# Tuning a nanobody against D-ribose pyranase

D-ribose pyranase is an enzyme that interconverts the ring forms of ribose. The site is a helical stretch flanked by strands and loops, mixing charged and hydrophobic side chains.

Target sequence: MKKRGILNAQLSAYIAALGHMDTFMIGDAGMPIPEGVPVVDLALCGGVPTFIQTMDAVLEEAEVEFYTLAEEIHEKNPRLLAYIQEKLPGIGHEFIPHTELKRMSANVRFAIRTGEFTPYPNIILRAGVAFPA

Starting nanobody: QVQLVESGGGSVQPGESLRLSCQASGRSVSGLYAAWYRQAPGKQRELVARILTRGKPYYGDSAWGRFTISRDNTRNTVYLQMTSLNVEDTAVYYCNGVYDSEDDPDIVKSYWGRGTQVTVSS

Here is the predicted structure of the unmutated complex.
Amino acid sequence: MKKRGILNAQLSAYIAALGHMDTFMIGDAGMPIPEGVPVVDLALCGGVPTFIQTMDAVLEEAEVEFYTLAEEIHEKNPRLLAYIQEKLPGIGHEFIPHTELKRMSANVRFAIRTGEFTPYPNIILRAGVAFPA
Amino acid sequence: QVQLVESGGGSVQPGESLRLSCQASGRSVSGLYAAWYRQAPGKQRELVARILTRGKPYYGDSAWGRFTISRDNTRNTVYLQMTSLNVEDTAVYYCNGVYDSEDDPDIVKSYWGRGTQVTVSS
Repeated sequence: MKKRGILNAQLSAYIAALGHMDTFMIGDAGMPIPEGVPVVDLALCGGVPTFIQTMDAVLEEAEVEFYTLAEEIHEKNPRLLAYIQEKLPGIGHEFIPHTELKRMSANVRFAIRTGEFTPYPNIILRAGVAFPA
Repeated sequence: QVQLVESGGGSVQPGESLRLSCQASGRSVSGLYAAWYRQAPGKQRELVARILTRGKPYYGDSAWGRFTISRDNTRNTVYLQMTSLNVEDTAVYYCNGVYDSEDDPDIVKSYWGRGTQVTVSS
């Protein structure tokens, strides 16, 4: 058994396989996942795991250089937006309509489904470099 | 049935320009989230440029300032205008398009072209 970090074997393998510039998604319990995108389904029940719990675990093991969020998060989930901005300060980012974020998700390496029930908690993350250039 | 066909690849010298075309059939590019990816031998596929259905572009670091993505609804085509090409731009370039499913608009469908080779050599 691993002493620390992500215990889920499938998730650990997907994160380990990320190259520079690869993208992946963390999304809510109801997120439709595009055909052909591998899904790591962590949802146990409503609110378990939360988006924040999942993001914290992922960011312990993955270097991230850019993120994309739905524009709707500003109005509909400002608390989650504040968490993301504090967790990823100074990181390049963009906001696009949720409908476009869904289309963009067709090109991620994998998606992580959480038990998150609050609105618009879908983030696409781009893997960075874990070592100095 | 949706098909994407790339054209406009070829061999050029450093500093020259090429325009790649991605002709769509079966559905309009006006509803198309479109992207250009490239893959050099032994390297991972990387995003070059992406254009939202409403026309907002994004460029990867390797393309920024040199390449322009555009959409022509009249010709049902997505373009990649490449300028100031260098040897590192040598790759197969792939057109990607993503549509909402006609059966369920919450589901998206991704389509890929076969690729067009771009070779930059002195």

Numbering runs sequentially along each chain, without an antibody scheme. All structures and binding changes here come from computer prediction, with nothing measured at the bench. Each candidate adds mutations to the template, the best nanobody so far, and is compared with it.

## The helix and neighbouring strands

Problem: What does Y33H/K56R, in CDR1 and CDR2, do?

Solution: Predicted affinity decreases sharply, and no reliable complex emerges. Y33 lies against target R103 and M104, while K56 only grazes target F95. Histidine may cover the helix less well, but the mutations are not separated.

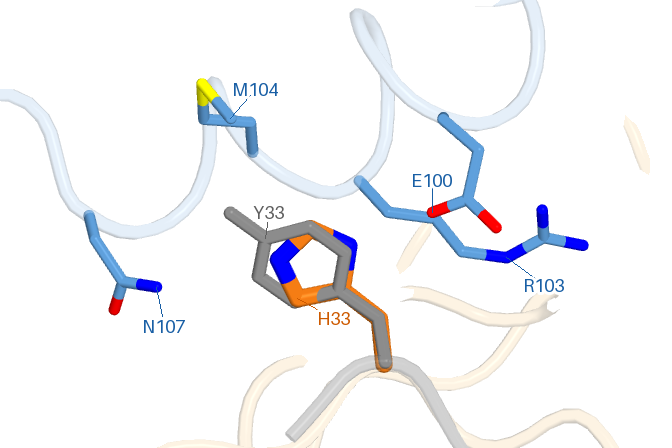
Y33H near target R103 and M104, with the old side chain gray, the new orange and target residues blue. Throughout, dashed lines are the polar contacts of just the one model drawn; the discussion ignores those that don't recur across predictions.

Problem: How does L52W in CDR2 fare?

Solution: It is predicted to bind much more weakly, with no convincing placement. L52 nestles against target I96 and E100, where tryptophan is probably too bulky.

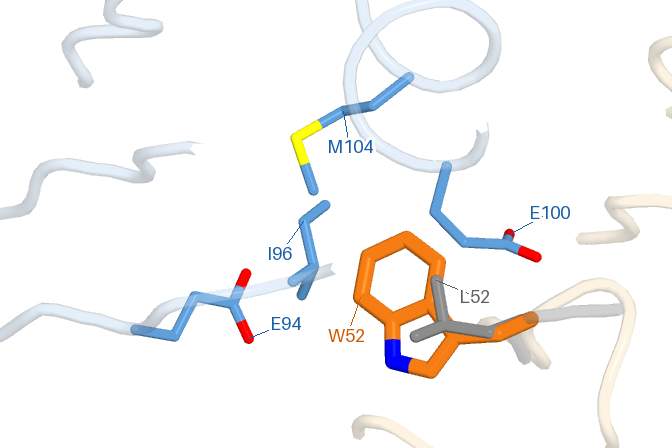
L52W beside target I96 and E100.

Problem: What about R54A/Y58R, both in CDR2?

Solution: Predicted affinity decreases. Position 54 skims target E100 either way. Y58 rests on target F66 and hydrogen-bonds to R126, whereas arginine forms a salt bridge with target E94. CDR3 gains contacts, but L52 and T53 lose packing, suggesting a shifted fit.

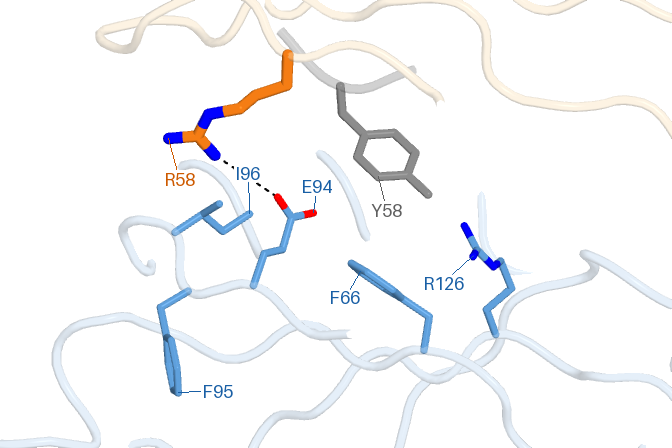
Y58R among target F66, E94 and R126.

## CDR3 and the helix face

Problem: What follows from N96D/D100N in CDR3?

Solution: The candidate is predicted to bind far more weakly, and its position is uncertain. In the template, N96 hydrogen-bonds to target N107 and D100 forms a salt bridge with target R103. The swap removes the charge from that bridge and adds one beside a neutral partner; either could hurt.

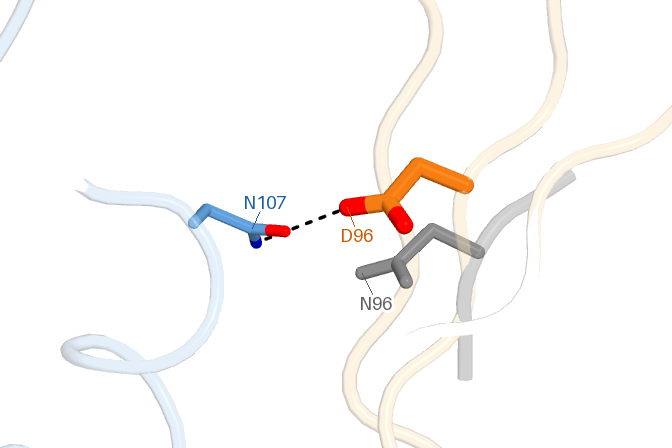
N96D next to target N107.

Problem: How does Y33Q/D100Y compare?

Solution: Predicted affinity falls steeply, leaving no dependable model of the complex. Both original residues touch target R103, one with a ring and one with a negative charge, and neither replacement keeps that feature.

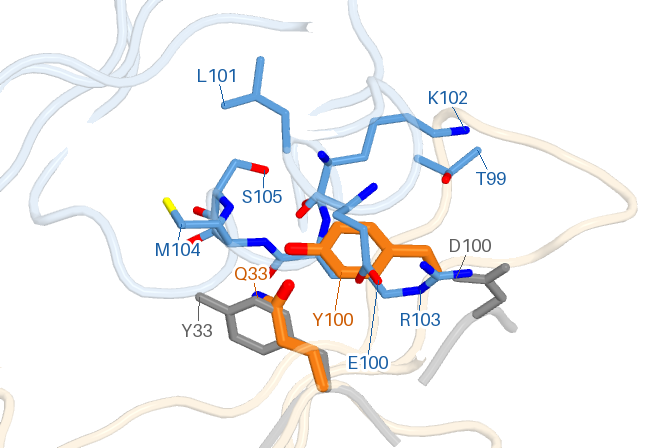
Y33Q/D100Y laid onto the template's pose, near target R103 and M104.

Problem: What does R54T/I107Q, in CDR2 and CDR3, change?

Solution: This candidate is predicted to bind more tightly and becomes the template. Position 54 still just brushes target E100. I107 has no steady contact, but glutamine lightly touches the target loop from P32 to E35, and binder D106 settles on P32. A polar residue may suit that loop, though R54T could also contribute.

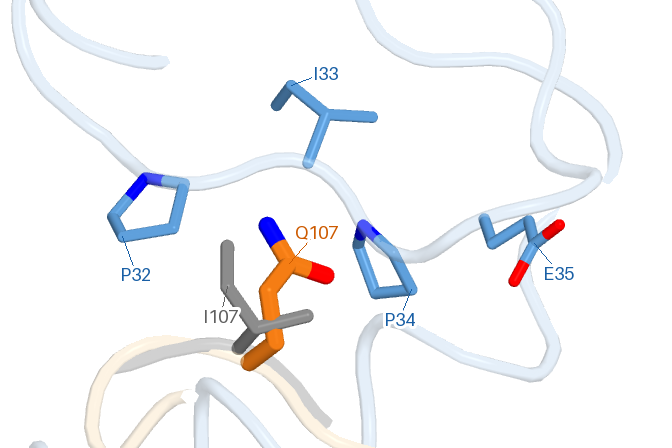
I107Q alongside target P32, I33, P34 and E35.

Problem: What happens with V98D/D100Y in CDR3?

Solution: There is a large decrease in predicted affinity, and no trustworthy pose. V98 fits against target R103 and A106, where burying a charge could be costly. Tyrosine also cannot keep D100's salt bridge to R103.

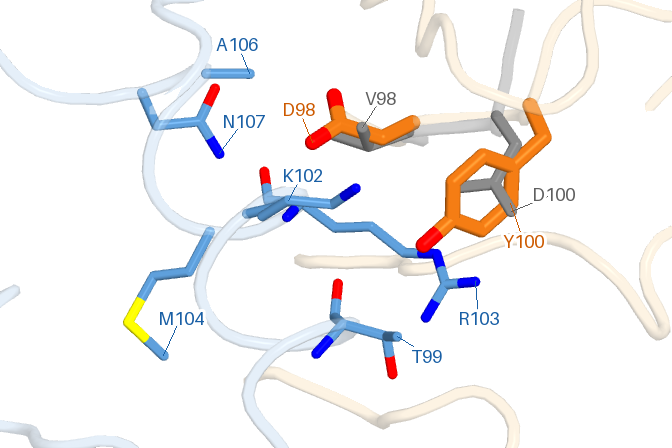
V98D/D100Y laid onto the template's pose, near target R103 and A106.

## CDR1 and CDR2 at the helix and strands

Problem: What is the effect of T53K?

Solution: Binding is predicted to be weaker. T53 packs against target E100 and R103, hydrogen-bonding to E100 through both backbone and side chain. Lysine keeps only the backbone bond and brings a positive charge close to R103, which probably repels it.

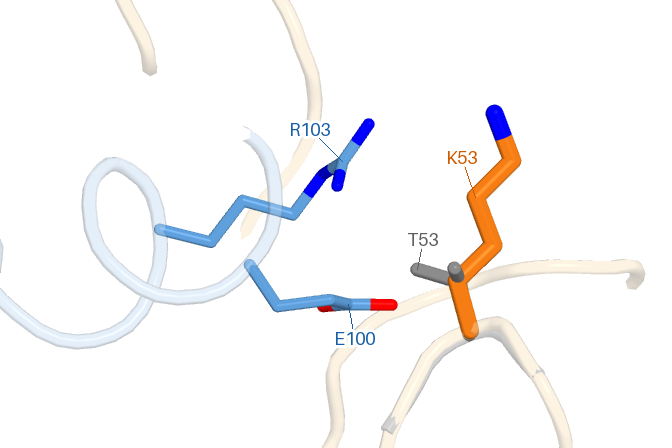
T53K near target E100 and R103.

Problem: How does Y33F fare?

Solution: Predicted affinity increases, and F33 joins the template. The ring covers target R103 and M104 as before, so local contacts do not explain the gain. Elsewhere, binder Q107 now hydrogen-bonds to the backbone of target I33, S110 bonds to target N107, and Q44 meets target G19.

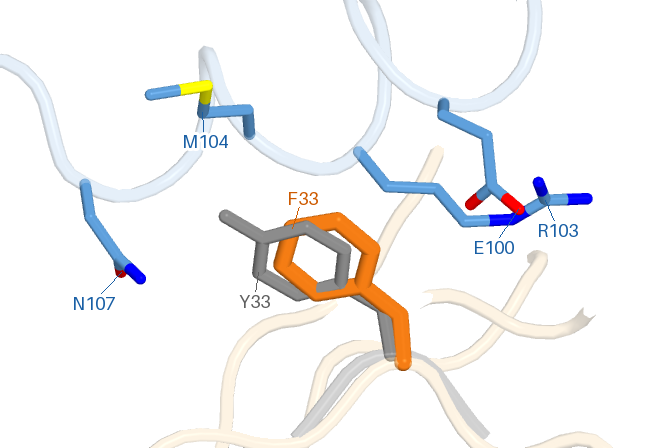
Y33F against target R103 and M104.

Problem: What does Y58H do?

Solution: It is predicted to bind much more weakly. Histidine hydrogen-bonds to target E94 in place of tyrosine's contacts with F66 and R126, and binder R50 loses its salt bridge to E94. Tyrosine's reach and hydroxyl appear well matched to these strands.

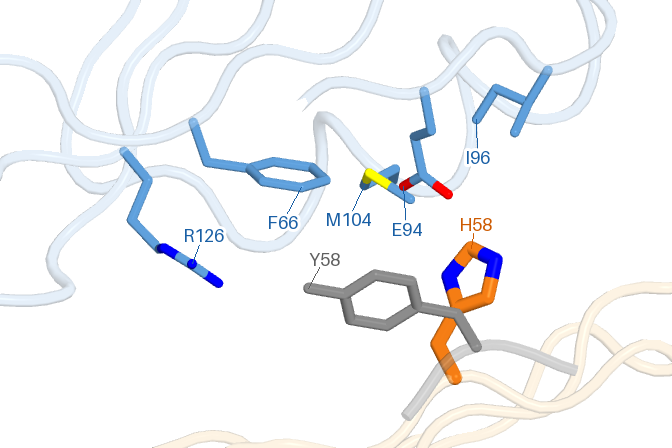
Y58H among target F66, E94 and R126.

## The loop and the helix flanks

Problem: What comes of D106L in CDR3?

Solution: Predicted affinity decreases. D106 sits on target P32, while leucine only glances off P32 and K102. Binder Q107 also loses its bond to the target I33 backbone, so aspartate may help position this stretch of CDR3.

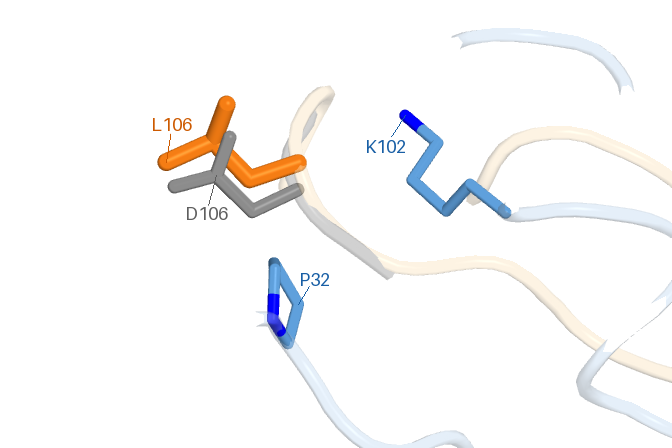
D106L near target P32 and K102.

Problem: How does R50I/T53I in CDR2 compare?

Solution: The pair is predicted to bind far more weakly. I50 loses arginine's salt bridge to target E94. I53 keeps the packing and backbone bond but lacks threonine's hydroxyl for target E100. Binder K56 takes over E94, and Y58 leaves target F66 and R126.

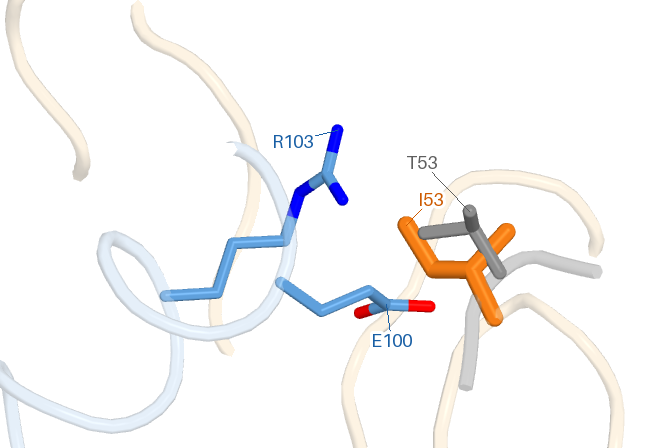
T53I beside target E100 and R103.

Problem: What about L32M/S110N, in CDR1 and CDR3?

Solution: Predicted affinity increases, and both mutations carry forward. Position 32 has no steady target contact before or after. N110 keeps serine's hydrogen bond to target N107, and also packs against A106 and bonds to its backbone. That longer reach is a plausible cause, although it is not tested alone.

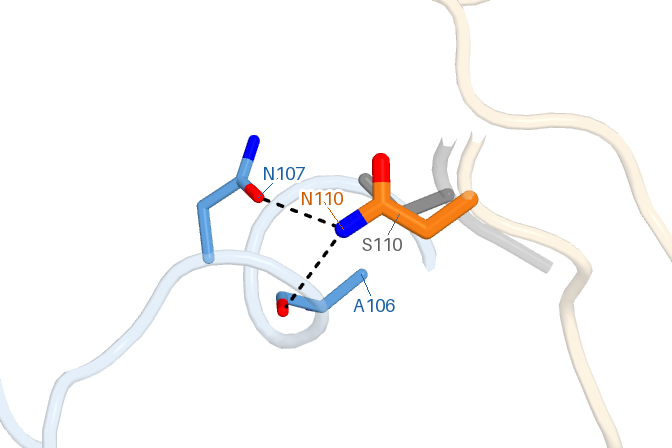
S110N with target A106 and N107.

## Across the central interface

Problem: What does F33H/R50T do?

Solution: Predicted affinity drops substantially. H33 still lies on target R103 and M104, but T50 loses the salt bridge to target E94. As with R50I/T53I, binder K56 steps in and Y58 leaves target F66 and R126, hinting that R50 organizes this edge.

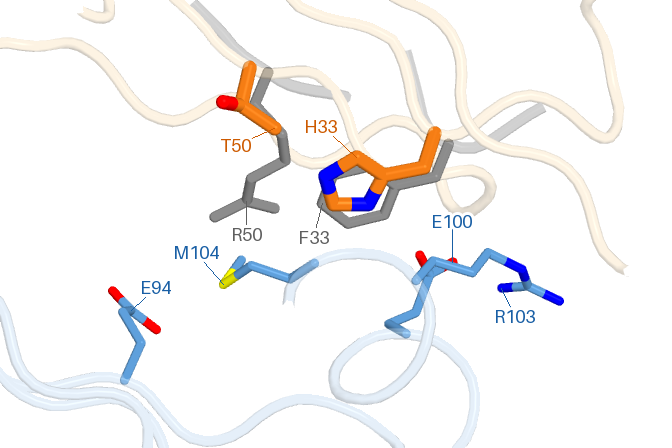
F33H/R50T with target E94, R103 and M104.

Problem: And F33V/Y58T?

Solution: This candidate is predicted to bind more weakly. Valine touches target R103 but loses phenylalanine's contact with M104. Threonine trades tyrosine's partners, target F66 and R126, for a hydrogen bond to E94. Both replacements seem too short to span their patches.

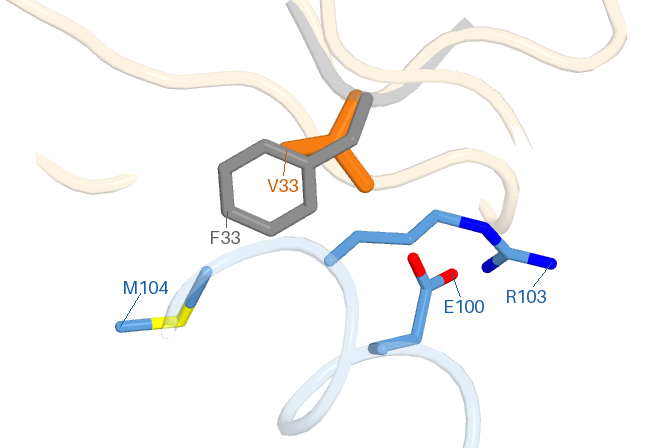
F33V near target R103 and M104.

Problem: What is the effect of N96G?

Solution: Predicted affinity decreases. Glycine has no side chain to keep N96's hydrogen bond to target N107. With no other mutation present, this suggests the bond is useful, though added flexibility may also matter.

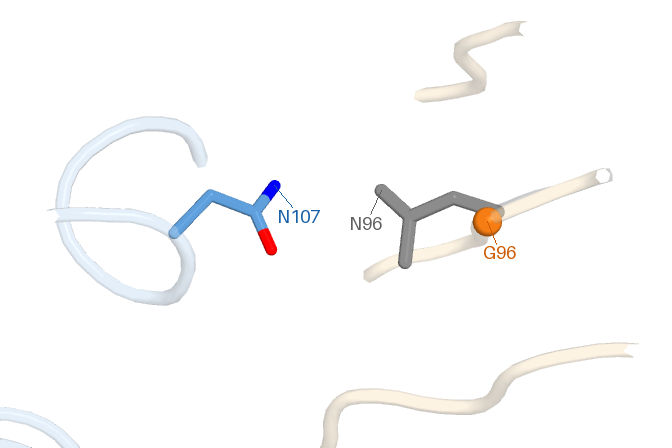
N96G next to target N107.

Problem: How does L52T/V108A, in CDR2 and CDR3, fare?

Solution: Much weaker binding is predicted. Position 52 keeps target E100 but loses I96, and position 108 keeps target P34 but loses R103. Binder Q107 also lets go of the target loop's backbone. The smaller side chains probably leave gaps, though their separate costs are unknown.

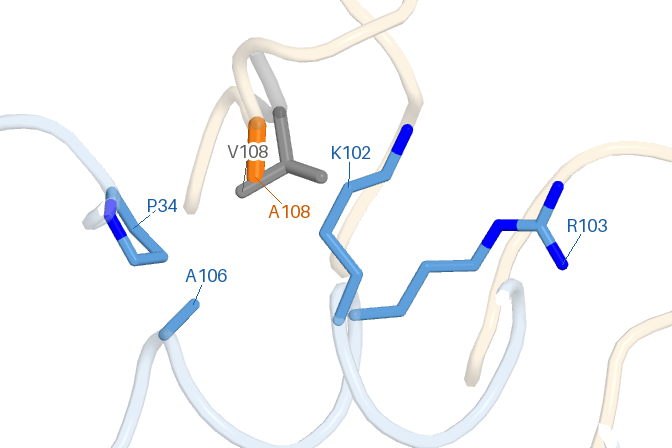
V108A near target P34 and R103.

Problem: What does the reversion F33Y do?

Solution: Predicted affinity is essentially unchanged, and the template keeps F33. Both rings cover target R103 and M104, so phenylalanine's earlier advantage may depend on the surrounding sequence.

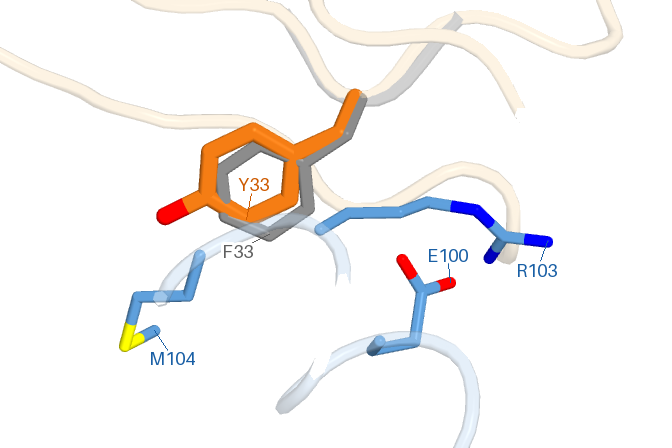
F33Y against target R103 and M104.

## What this target wants

The best design carries L32M/Y33F/R54T/I107Q/S110N. It is predicted to bind much more tightly than the starting nanobody, with a confidently modelled interface.

Final nanobody: QVQLVESGGGSVQPGESLRLSCQASGRSVSGMFAAWYRQAPGKQRELVARILTTGKPYYGDSAWGRFTISRDNTRNTVYLQMTSLNVEDTAVYYCNGVYDSEDDPDQVKNYWGRGTQVTVSS

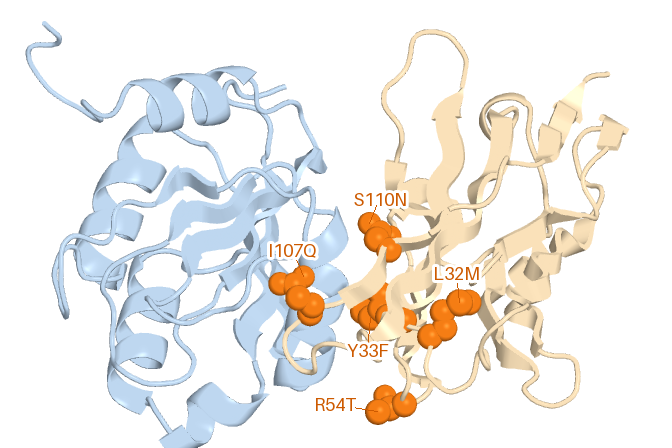
The final complex, with the target pale blue, the binder pale orange and side chains that differ from the start as orange spheres.

Along the helix, the predictions favor phenylalanine or tyrosine at binder position 33, over target R103 and M104. Binder V98 and V108 add compact hydrophobic packing against R103, and D100 pairs with its charge, though these three are only mutated alongside other positions. Target E100 suits a leucine at 52 that also reaches I96, and a hydrogen-bonding threonine at 53. Target N107 suits neutral amides at 96 and 110.

On the strands, the predictions favor binder R50 opposite target E94, and Y58 spanning target F66 and R126. At the loop, they favor binder D106 on target P32, and Q107 bonding to the backbone of target I33 and E35.

They argue against extra bulk at 52, a positive charge at 53, leucine at 106, shrinking the packing residues, and giving up established polar contacts, even when a new bond to target E94 appears in exchange.